# Side-chain replacements in a minibinder for a WD40 domain protein

The starting design is a 64-residue minibinder modelled against an anaphase-promoting complex subunit 4 WD40 domain-containing protein from Streptophytina. The target sequence may represent only one domain of that protein.

Target: MDGSISVFDVQRAKFLHHLDGHTMPVRSLAYSPLDPRVLVSGSDDERIHMYDAEGKTLFSSMSGHSSWVLSVDVSPDGAAIASGSSDQTVKLWDPKMRVAVQTMTNHTDQVWGVKFEGGGGGVRGCLLASVSNDKSISLYNYS

Starting design: DDDNDGTFTLALRKTGKKLIADVFYSPEVKSVEKIRRKARKIAEKYLKEEKLNLEIEVIMTKLN

Structure prediction before any mutation:
């Protein structure tokens, strides 16, 4: 299966475990900045997963996109997940409620990248950037 | 014999013609390039053992 993620300890060059659950290739991975045990993935199976990376446990599978999930990111405060998809949308997800809370539809082609502003503390508001094959970059204030 | 006190995790995933090696490392890491080289060697060994012919792409991500 192409949806599996194999995890290794780099120092010891030792296989640790798989993170399973996706049924199609994983396109993007992101750790939560607040909790490095939380790993978020986006896949061609149209789903976003959240894993406990140490316990090798899938604890959430979030549906809502209608095509490949090409990019995921976690907000600096860990309170939001962003996703970009071949379905031309950007979605914001509440990781506690495990549902999409906003869908942005301004792009007219695949959204292959999403990124929260890193380091976060010095800027007004909360910013999310998206990039698309429609040759545009969008900025969203997501607070 | 250990080179660094930081934590570093490698996640391997297959996507079409590539093996993607996501390396997550802590700010304590002293040599990012040394870890990149170790991660690539692990990915190469993985491909050999799995008898796969895929291009390796290594992505380095610093944790905070």
């Amino acid at each position: 299966m192409d949806g599996s993620i194999s995890v290794f300890d780099v120092q010891r060059a030792k296989f640790l475990h798989h993170l399973d659950g996706h049924t199609m290739p994983v396109r993007s991975l992101a750790y939560s900045p607040l909790d490095p045990r939380v790993l978020v993935s986006g896949s061609d199976d149209e789903r976003i997963h959240m894993y406990d990376a140490e316990g090798k446990t899938l604890f959430s599978s979030m549906s809502g996109h209608s095509s490949w999930v090409l990019s995921v990111d976690v907000s600096p405060d860990g309170a939001a997940i962003a996703s970009g998809s071949s379905d031309q949308t950007v979605k914001l997800w509440d990781p506690k409620m495990r549902v999409a809370v906003q869908t942005m539809t301004n792009h007219t082609d695949q959204v292959w990248g999403v990124k929260f502003e890193g380091g976060g503390g010095g800027v007004r508001g909360c910013l999310l950037a998206s990039v698309s094959n429609d040759k545009s970059i969008s900025l969203y204030n997501y607070s | 014999d250990d080179d660094n006190d930081g934590t570093f995790t490698l996640a391997l995933r297959k996507t079409g013609k590539k093996l993607i090696a996501d390396v997550f490392y802590s700010p304590e890491v002293k040599s990012v390039e040394k870890i990149r080289r170790k991660a690539r060697k692990i990915a190469e060994k993985y491909l050999k053992e799995e008898k796969l012919n895929l291009e390796i792409e290594v992505i380095m991500t610093k944790l905070n």

The binder's first strand pairs with a target strand, with backbone hydrogen bonds joining binder Phe8, Leu10 and Leu12 to target Val10, Phe8 and Ser6, respectively. Its first helix rests against target Phe8, Val10 and Ala13, while its second strand covers target Leu29 and Tyr31.

All structures and binding outcomes here are predictions, with no experiment behind them.

## Candidate 1: L12K

Problem: What happens when lysine replaces Leu12 in the binder's first strand?

Solution: Computed binding goes down sharply. Leucine lies against target Phe8, whereas the lysine variant cannot be placed reliably. A charged tip probably makes a poor neighbour for that aromatic ring.

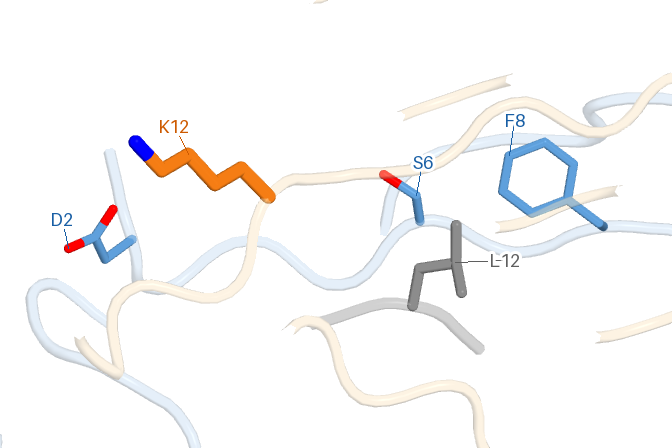
L12K overlaid on the earlier pose, with the old side chain gray, the new one orange and target Asp2, Ser6 and Phe8 blue. In every panel, a dashed line is a polar contact in that particular model; the text counts only contacts that most of the models share.

## Candidate 2: L12E

Problem: How does the opposite charge, glutamate, fare at the same position?

Solution: It also scores far below the start, with no dependable binding position. Since both charges do badly, the likely cost is losing leucine's nonpolar contact with target Phe8.

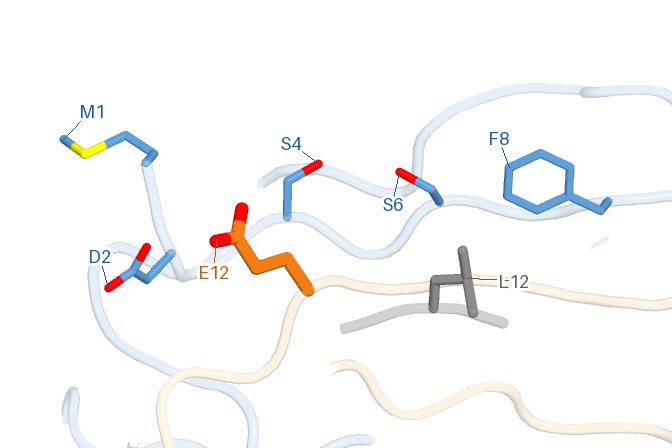
L12E overlaid on the earlier pose, near target Ser4, Ser6 and Phe8.

## Candidate 3: N4D

Problem: What follows when binder loop residue Asn4 becomes aspartate?

Solution: Computed binding is about the same, and the replacement is not kept. Asparagine makes a backbone hydrogen bond to target Gln11, while aspartate has no lasting contact, suggesting that the bond contributes little.

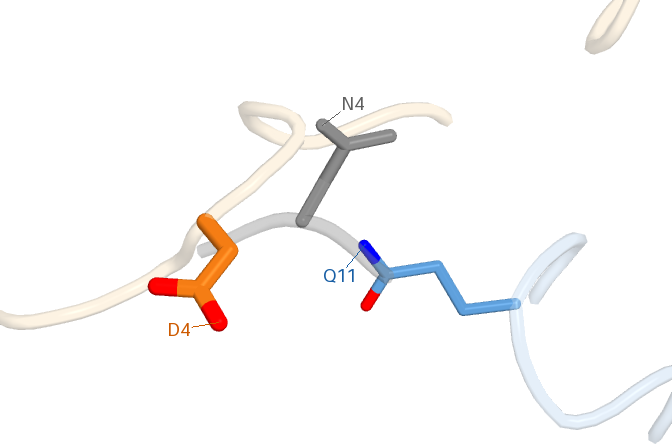
N4D beside target Gln11.

## Candidate 4: L63I

Problem: Does it matter if Leu63, in the binder's end loop, becomes isoleucine?

Solution: The candidate scores level with the start, so leucine stays. Both isomers touch target Tyr31, which seems to accept either branching pattern.

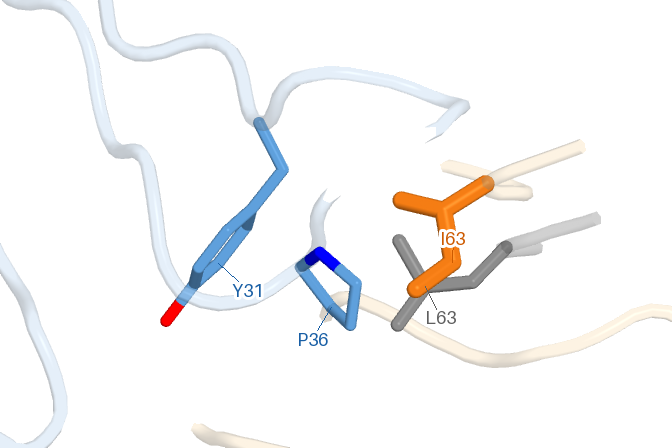
L63I with target Tyr31 and Pro36.

## Candidate 5: L10R

Problem: What does arginine do in place of Leu10, midway along the binder's paired strand?

Solution: The modelled interface deteriorates severely. Leucine both hydrogen-bonds to the backbone of target Phe8 and nestles against that residue. With arginine the docking becomes uncertain, perhaps because a long, charged side chain suits this nonpolar patch poorly.

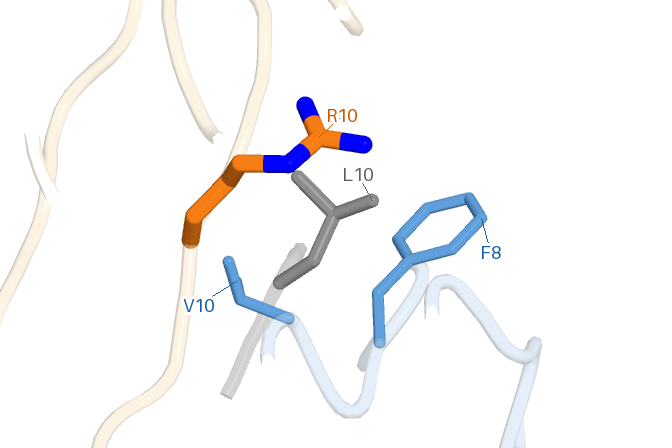
L10R with target Phe8 and Val10.

## Candidate 6: R13L

Problem: How does the design respond when binder Arg13, also in the first strand, becomes leucine?

Solution: It is expected to be a much weaker binder. Arginine touches target Val26 and Leu29 and hydrogen-bonds to the backbone of target Val26 and Arg27. Leucine's side chain cannot donate such bonds, which may be why no convincing complex emerges.

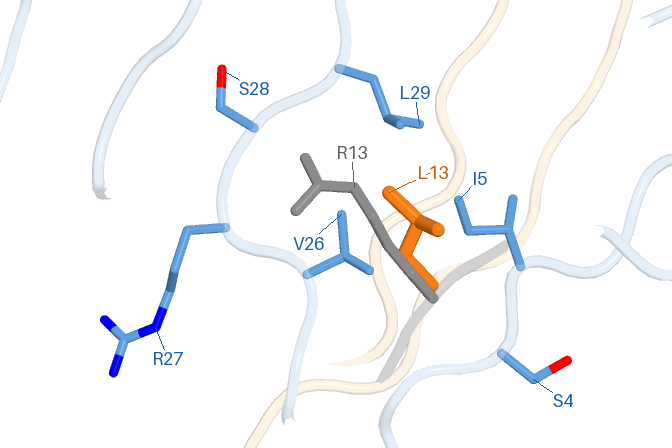
R13L overlaid on the earlier pose, near target Ile5, Val26, Arg27 and Leu29.

## Candidate 7: I42M

Problem: What is the effect of exchanging Ile42 in the binder's helix for methionine?

Solution: Computed binding holds steady, and isoleucine is retained. Flexible, nonpolar methionine covers the same target residues, Phe8, Val10 and Ala13. Binder Lys38 gains a hydrogen bond to the backbone of target Val10, without evident benefit.

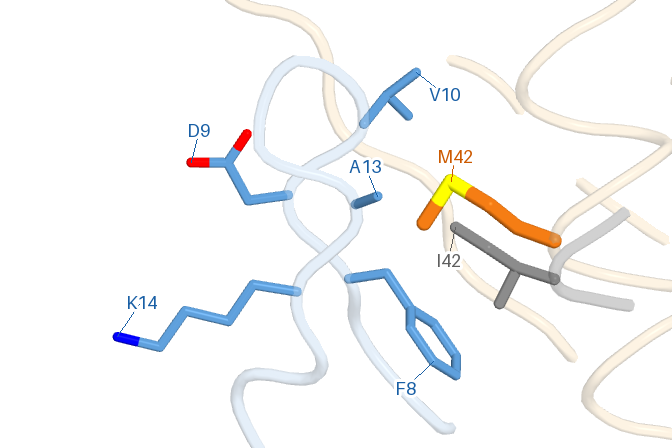
I42M against target Phe8, Val10 and Ala13.

## Candidate 8: K38M

Problem: What if methionine instead replaces binder Lys38, a helical turn away?

Solution: This candidate scores far below the start. Lysine leans on target Val10, and the variant has no trustworthy placement. Methionine could in principle offer similar packing, so the contacts do not explain the loss.

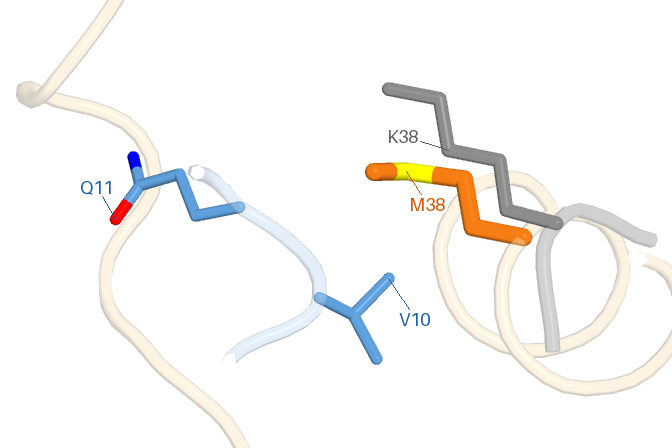
K38M near target Val10 and Gln11.

## Candidate 9: L10H

Problem: How does histidine compare with leucine at binder position 10?

Solution: Computed binding falls steeply. Leucine's contacts with target Phe8 give way to an uncertain arrangement. Histidine is often neutral, so polarity or shape may matter here as well as charge.

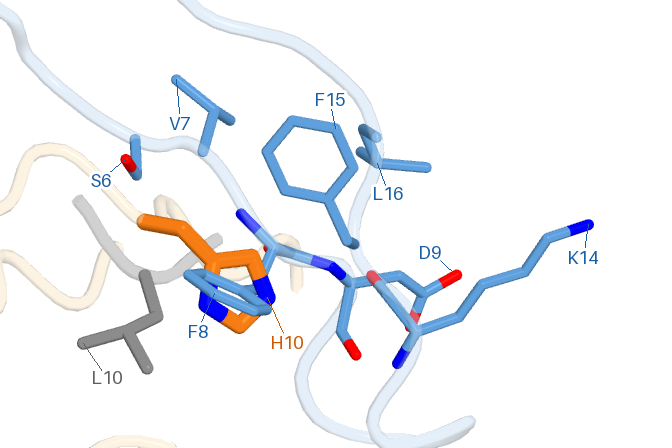
L10H overlaid on the earlier pose, near target Val7, Phe8 and Asp9.

## Candidate 10: A11L

Problem: What happens when Ala11 in the binder's first strand grows into leucine?

Solution: The modelled interface deteriorates. Alanine only grazes target Ile5, Ser6 and Leu29, and the leucine variant cannot be docked with confidence. These largely nonpolar neighbours offer no clear explanation.

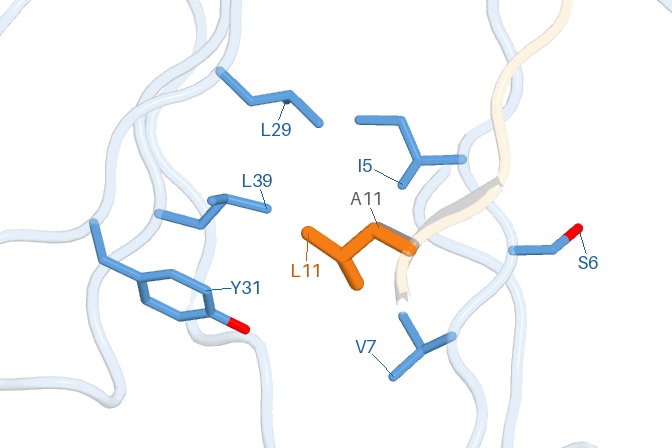
A11L among target Ile5, Ser6, Leu29 and Tyr31.

## Candidate 11: L10I

Problem: What comes of swapping binder Leu10 for its isomer, isoleucine?

Solution: A much weaker binder is expected. The fit against target Phe8 is no longer reliably predicted, although size and hydrophobicity are preserved. Isoleucine branches closer to the backbone, which points to a need for leucine's particular shape.

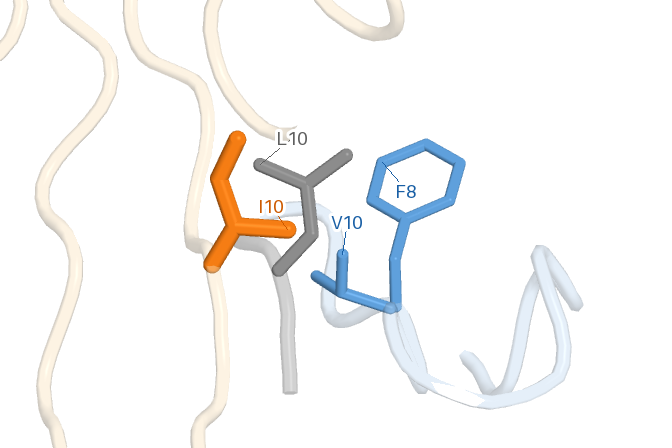
L10I with target Phe8 and Val10.

## Candidate 12: A11F

Problem: How does phenylalanine fare in place of binder Ala11?

Solution: Computed binding goes up, and this becomes the best design so far. Where alanine hardly reaches the target, the ring contacts target Ile5, Val7, Leu19, Leu29, Tyr31 and Leu39. Given leucine's result, this hydrophobic pocket appears to reward the reach and flat shape of a ring more than added bulk alone.

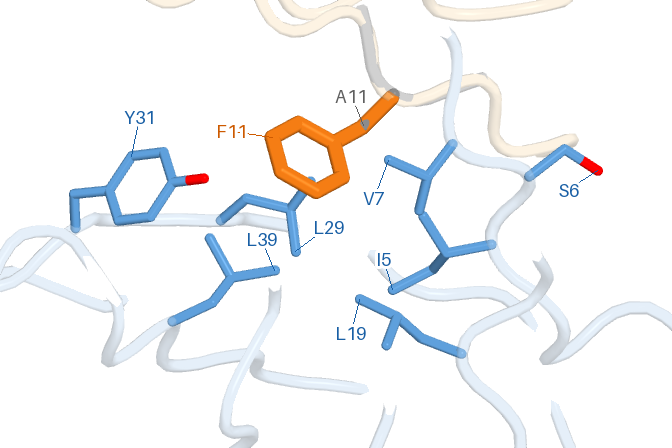
A11F among target Ile5, Val7, Leu19, Leu29, Tyr31 and Leu39.

## Candidate 13: L10K

Problem: With A11F carried forward, what does lysine do in place of binder Leu10?

Solution: It scores far below the best design so far. Leucine's hold on target Phe8 is replaced by an unsettled binding position. Filling the neighbouring pocket apparently cannot offset a mismatch of shape and polarity here.

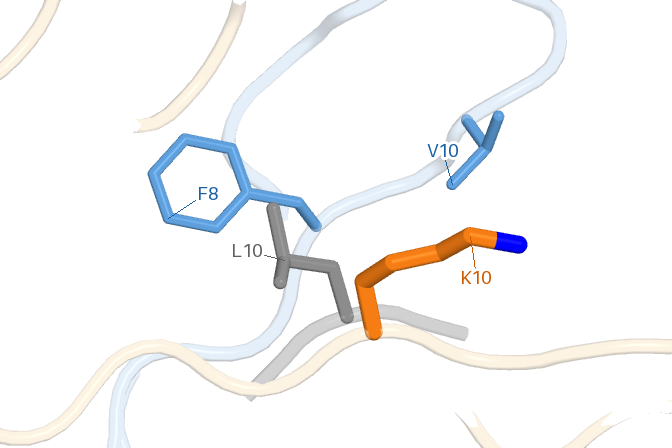
L10K with target Phe8 and Val10.

## Candidate 14: T15L

Problem: What changes when Thr15, farther along the binder's first strand, becomes leucine?

Solution: The modelled interface improves, and T15L joins A11F in the best design so far. Threonine merely brushes target Pro25, Val26 and Arg27, while leucine settles against Pro25 and Arg27. Its longer nonpolar side chain plausibly suits the proline ring and the hydrocarbon part of arginine.

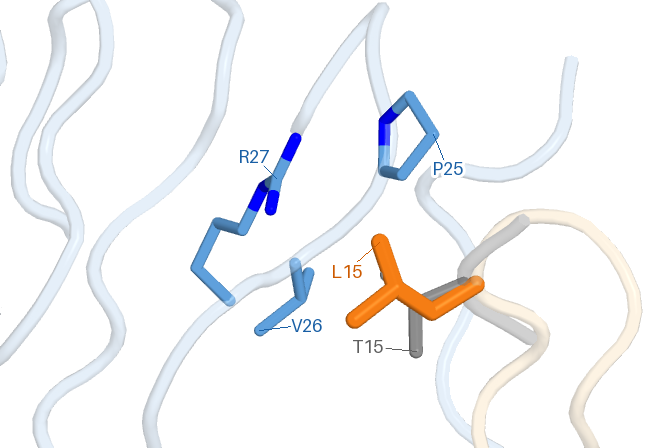
T15L beside target Pro25, Val26 and Arg27.

## Candidate 15: L12F

Problem: What results from putting phenylalanine in place of binder Leu12?

Solution: Computed binding drops a long way. The new residue keeps the backbone bond to target Ser6 and the contact with target Phe8, but other contacts shift. Binder Phe8 loses its backbone bond to target Val10 and its contact with Gln11, binder Phe11 trades target Leu19 for Ala53, and binder Leu10 picks up target Val10. The larger ring may be pushing the paired strands out of their best alignment.

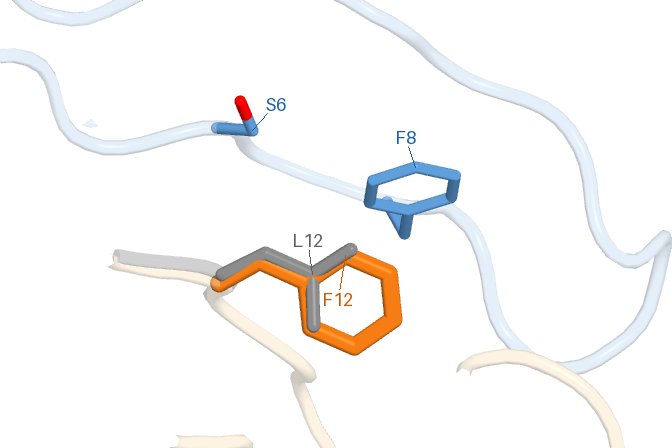
L12F with target Ser6 and Phe8.

## Candidate 16: F11V

Problem: How does valine compare with phenylalanine at binder position 11?

Solution: The candidate is expected to be a far weaker binder. Phenylalanine spans the pocket around target Val7, Leu19 and Leu39, whereas the valine variant finds no reliable seat. Valine is probably too short to stand in for the ring.

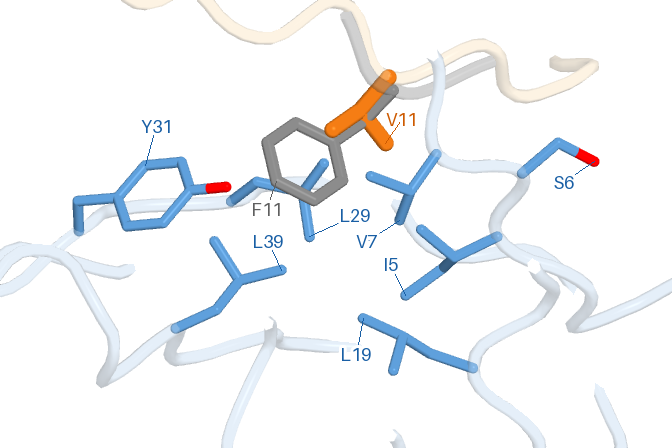
F11V among target Ile5, Val7, Leu19, Leu29, Tyr31 and Leu39.

## Candidate 17: N4S

Problem: What does serine do in place of binder Asn4?

Solution: The modelled interface is about as good as before, and asparagine stays. In the best design so far Asn4 rests on target Gln11, while serine makes no persistent contact. Binder Leu15 also parts from target Pro25, but neither loss seems important.

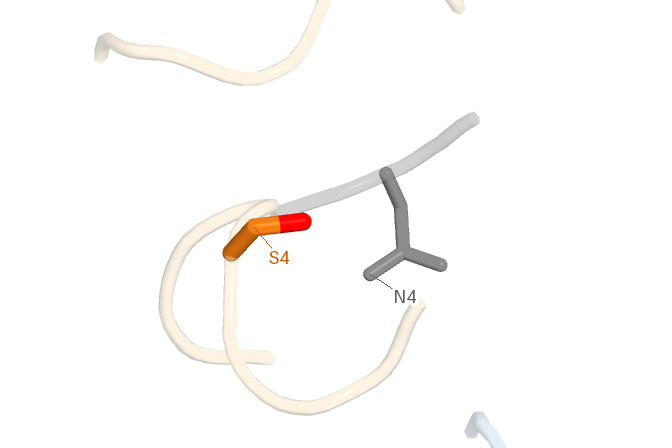
N4S with the old binder overlaid on the new pose and no target residue close enough to draw.

## Candidate 18: F8A

Problem: What happens when the binder's own Phe8, in its first strand, becomes alanine?

Solution: Computed binding goes up greatly, and the replacement is kept. Alanine preserves the backbone bond and packing with target Val10 but gives up Gln11. Binder helix residue Ile35 now reaches both of those target residues, suggesting that the ring was keeping the helix at a distance. Elsewhere, binder Arg13 exchanges target Leu29 for Ile5, and binder Leu15 and Phe24 lose touch with target Pro25 and Ala30, respectively.

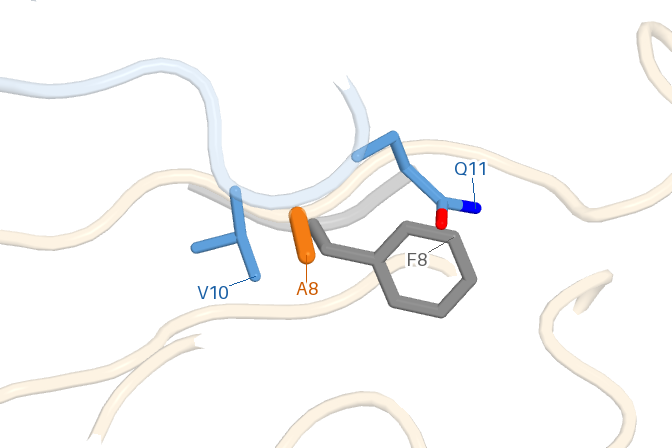
F8A with target Val10 and Gln11.

## Candidate 19: Y46D

Problem: How does the design respond when binder helix residue Tyr46 becomes aspartate?

Solution: It scores about the same as the best design so far, which keeps its tyrosine. That side chain only skims target Ser6 and Phe8, and aspartate has no stable contact. Binder Arg13 loses its bond to the backbone of target Arg27, and binder Asp22 and Ala39 leave target Leu29 and Val10, respectively, at little apparent cost.

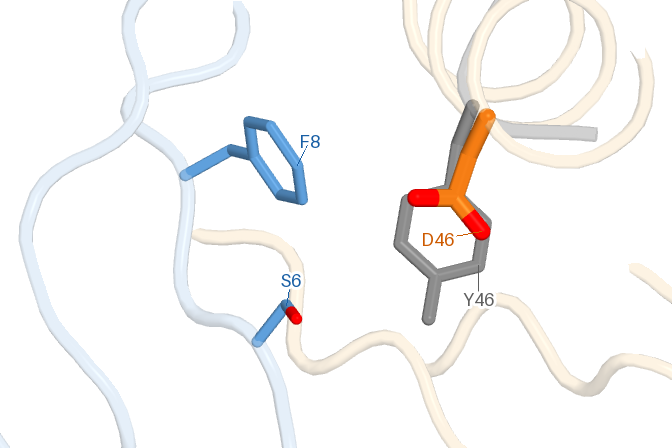
Y46D near target Ser6 and Phe8.

## The design with F8A, A11F and T15L

The best design overall is candidate 18, which carries these three replacements and is expected to be a far stronger binder than the start.

Final design: DDDNDGTATLFLRKLGKKLIADVFYSPEVKSVEKIRRKARKIAEKYLKEEKLNLEIEVIMTKLN

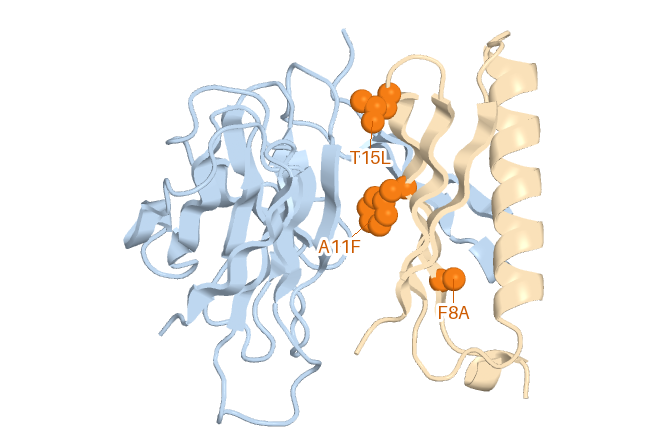
The whole final complex, with the target pale blue, the binder pale orange and the side chains from F8A, A11F and T15L as orange spheres.

## What this target wants from a binder

The predictions favor a binder strand that pairs with the backbone of target Ser6, Phe8 and Val10 and carries closely fitted side chains. At binder positions 10 and 12 they prefer leucine against target Phe8. Position 11 does best with phenylalanine in the hydrophobic pocket, position 13 with arginine bonding to the target backbone around Val26, and position 15 with leucine against target Arg27. At position 8 they prefer a small alanine, probably because it lets the binder's helix close in on target Val10 and Gln11.

The predictions disfavor charge at binder positions 10 and 12, and even nonpolar changes of shape there, such as isoleucine at 10 or phenylalanine at 12. They also argue against leucine or valine at 11, leucine at 13 and methionine in place of Lys38. Binder positions 4, 42, 46 and 63 tolerate the replacements tried but gain nothing from them in computed binding.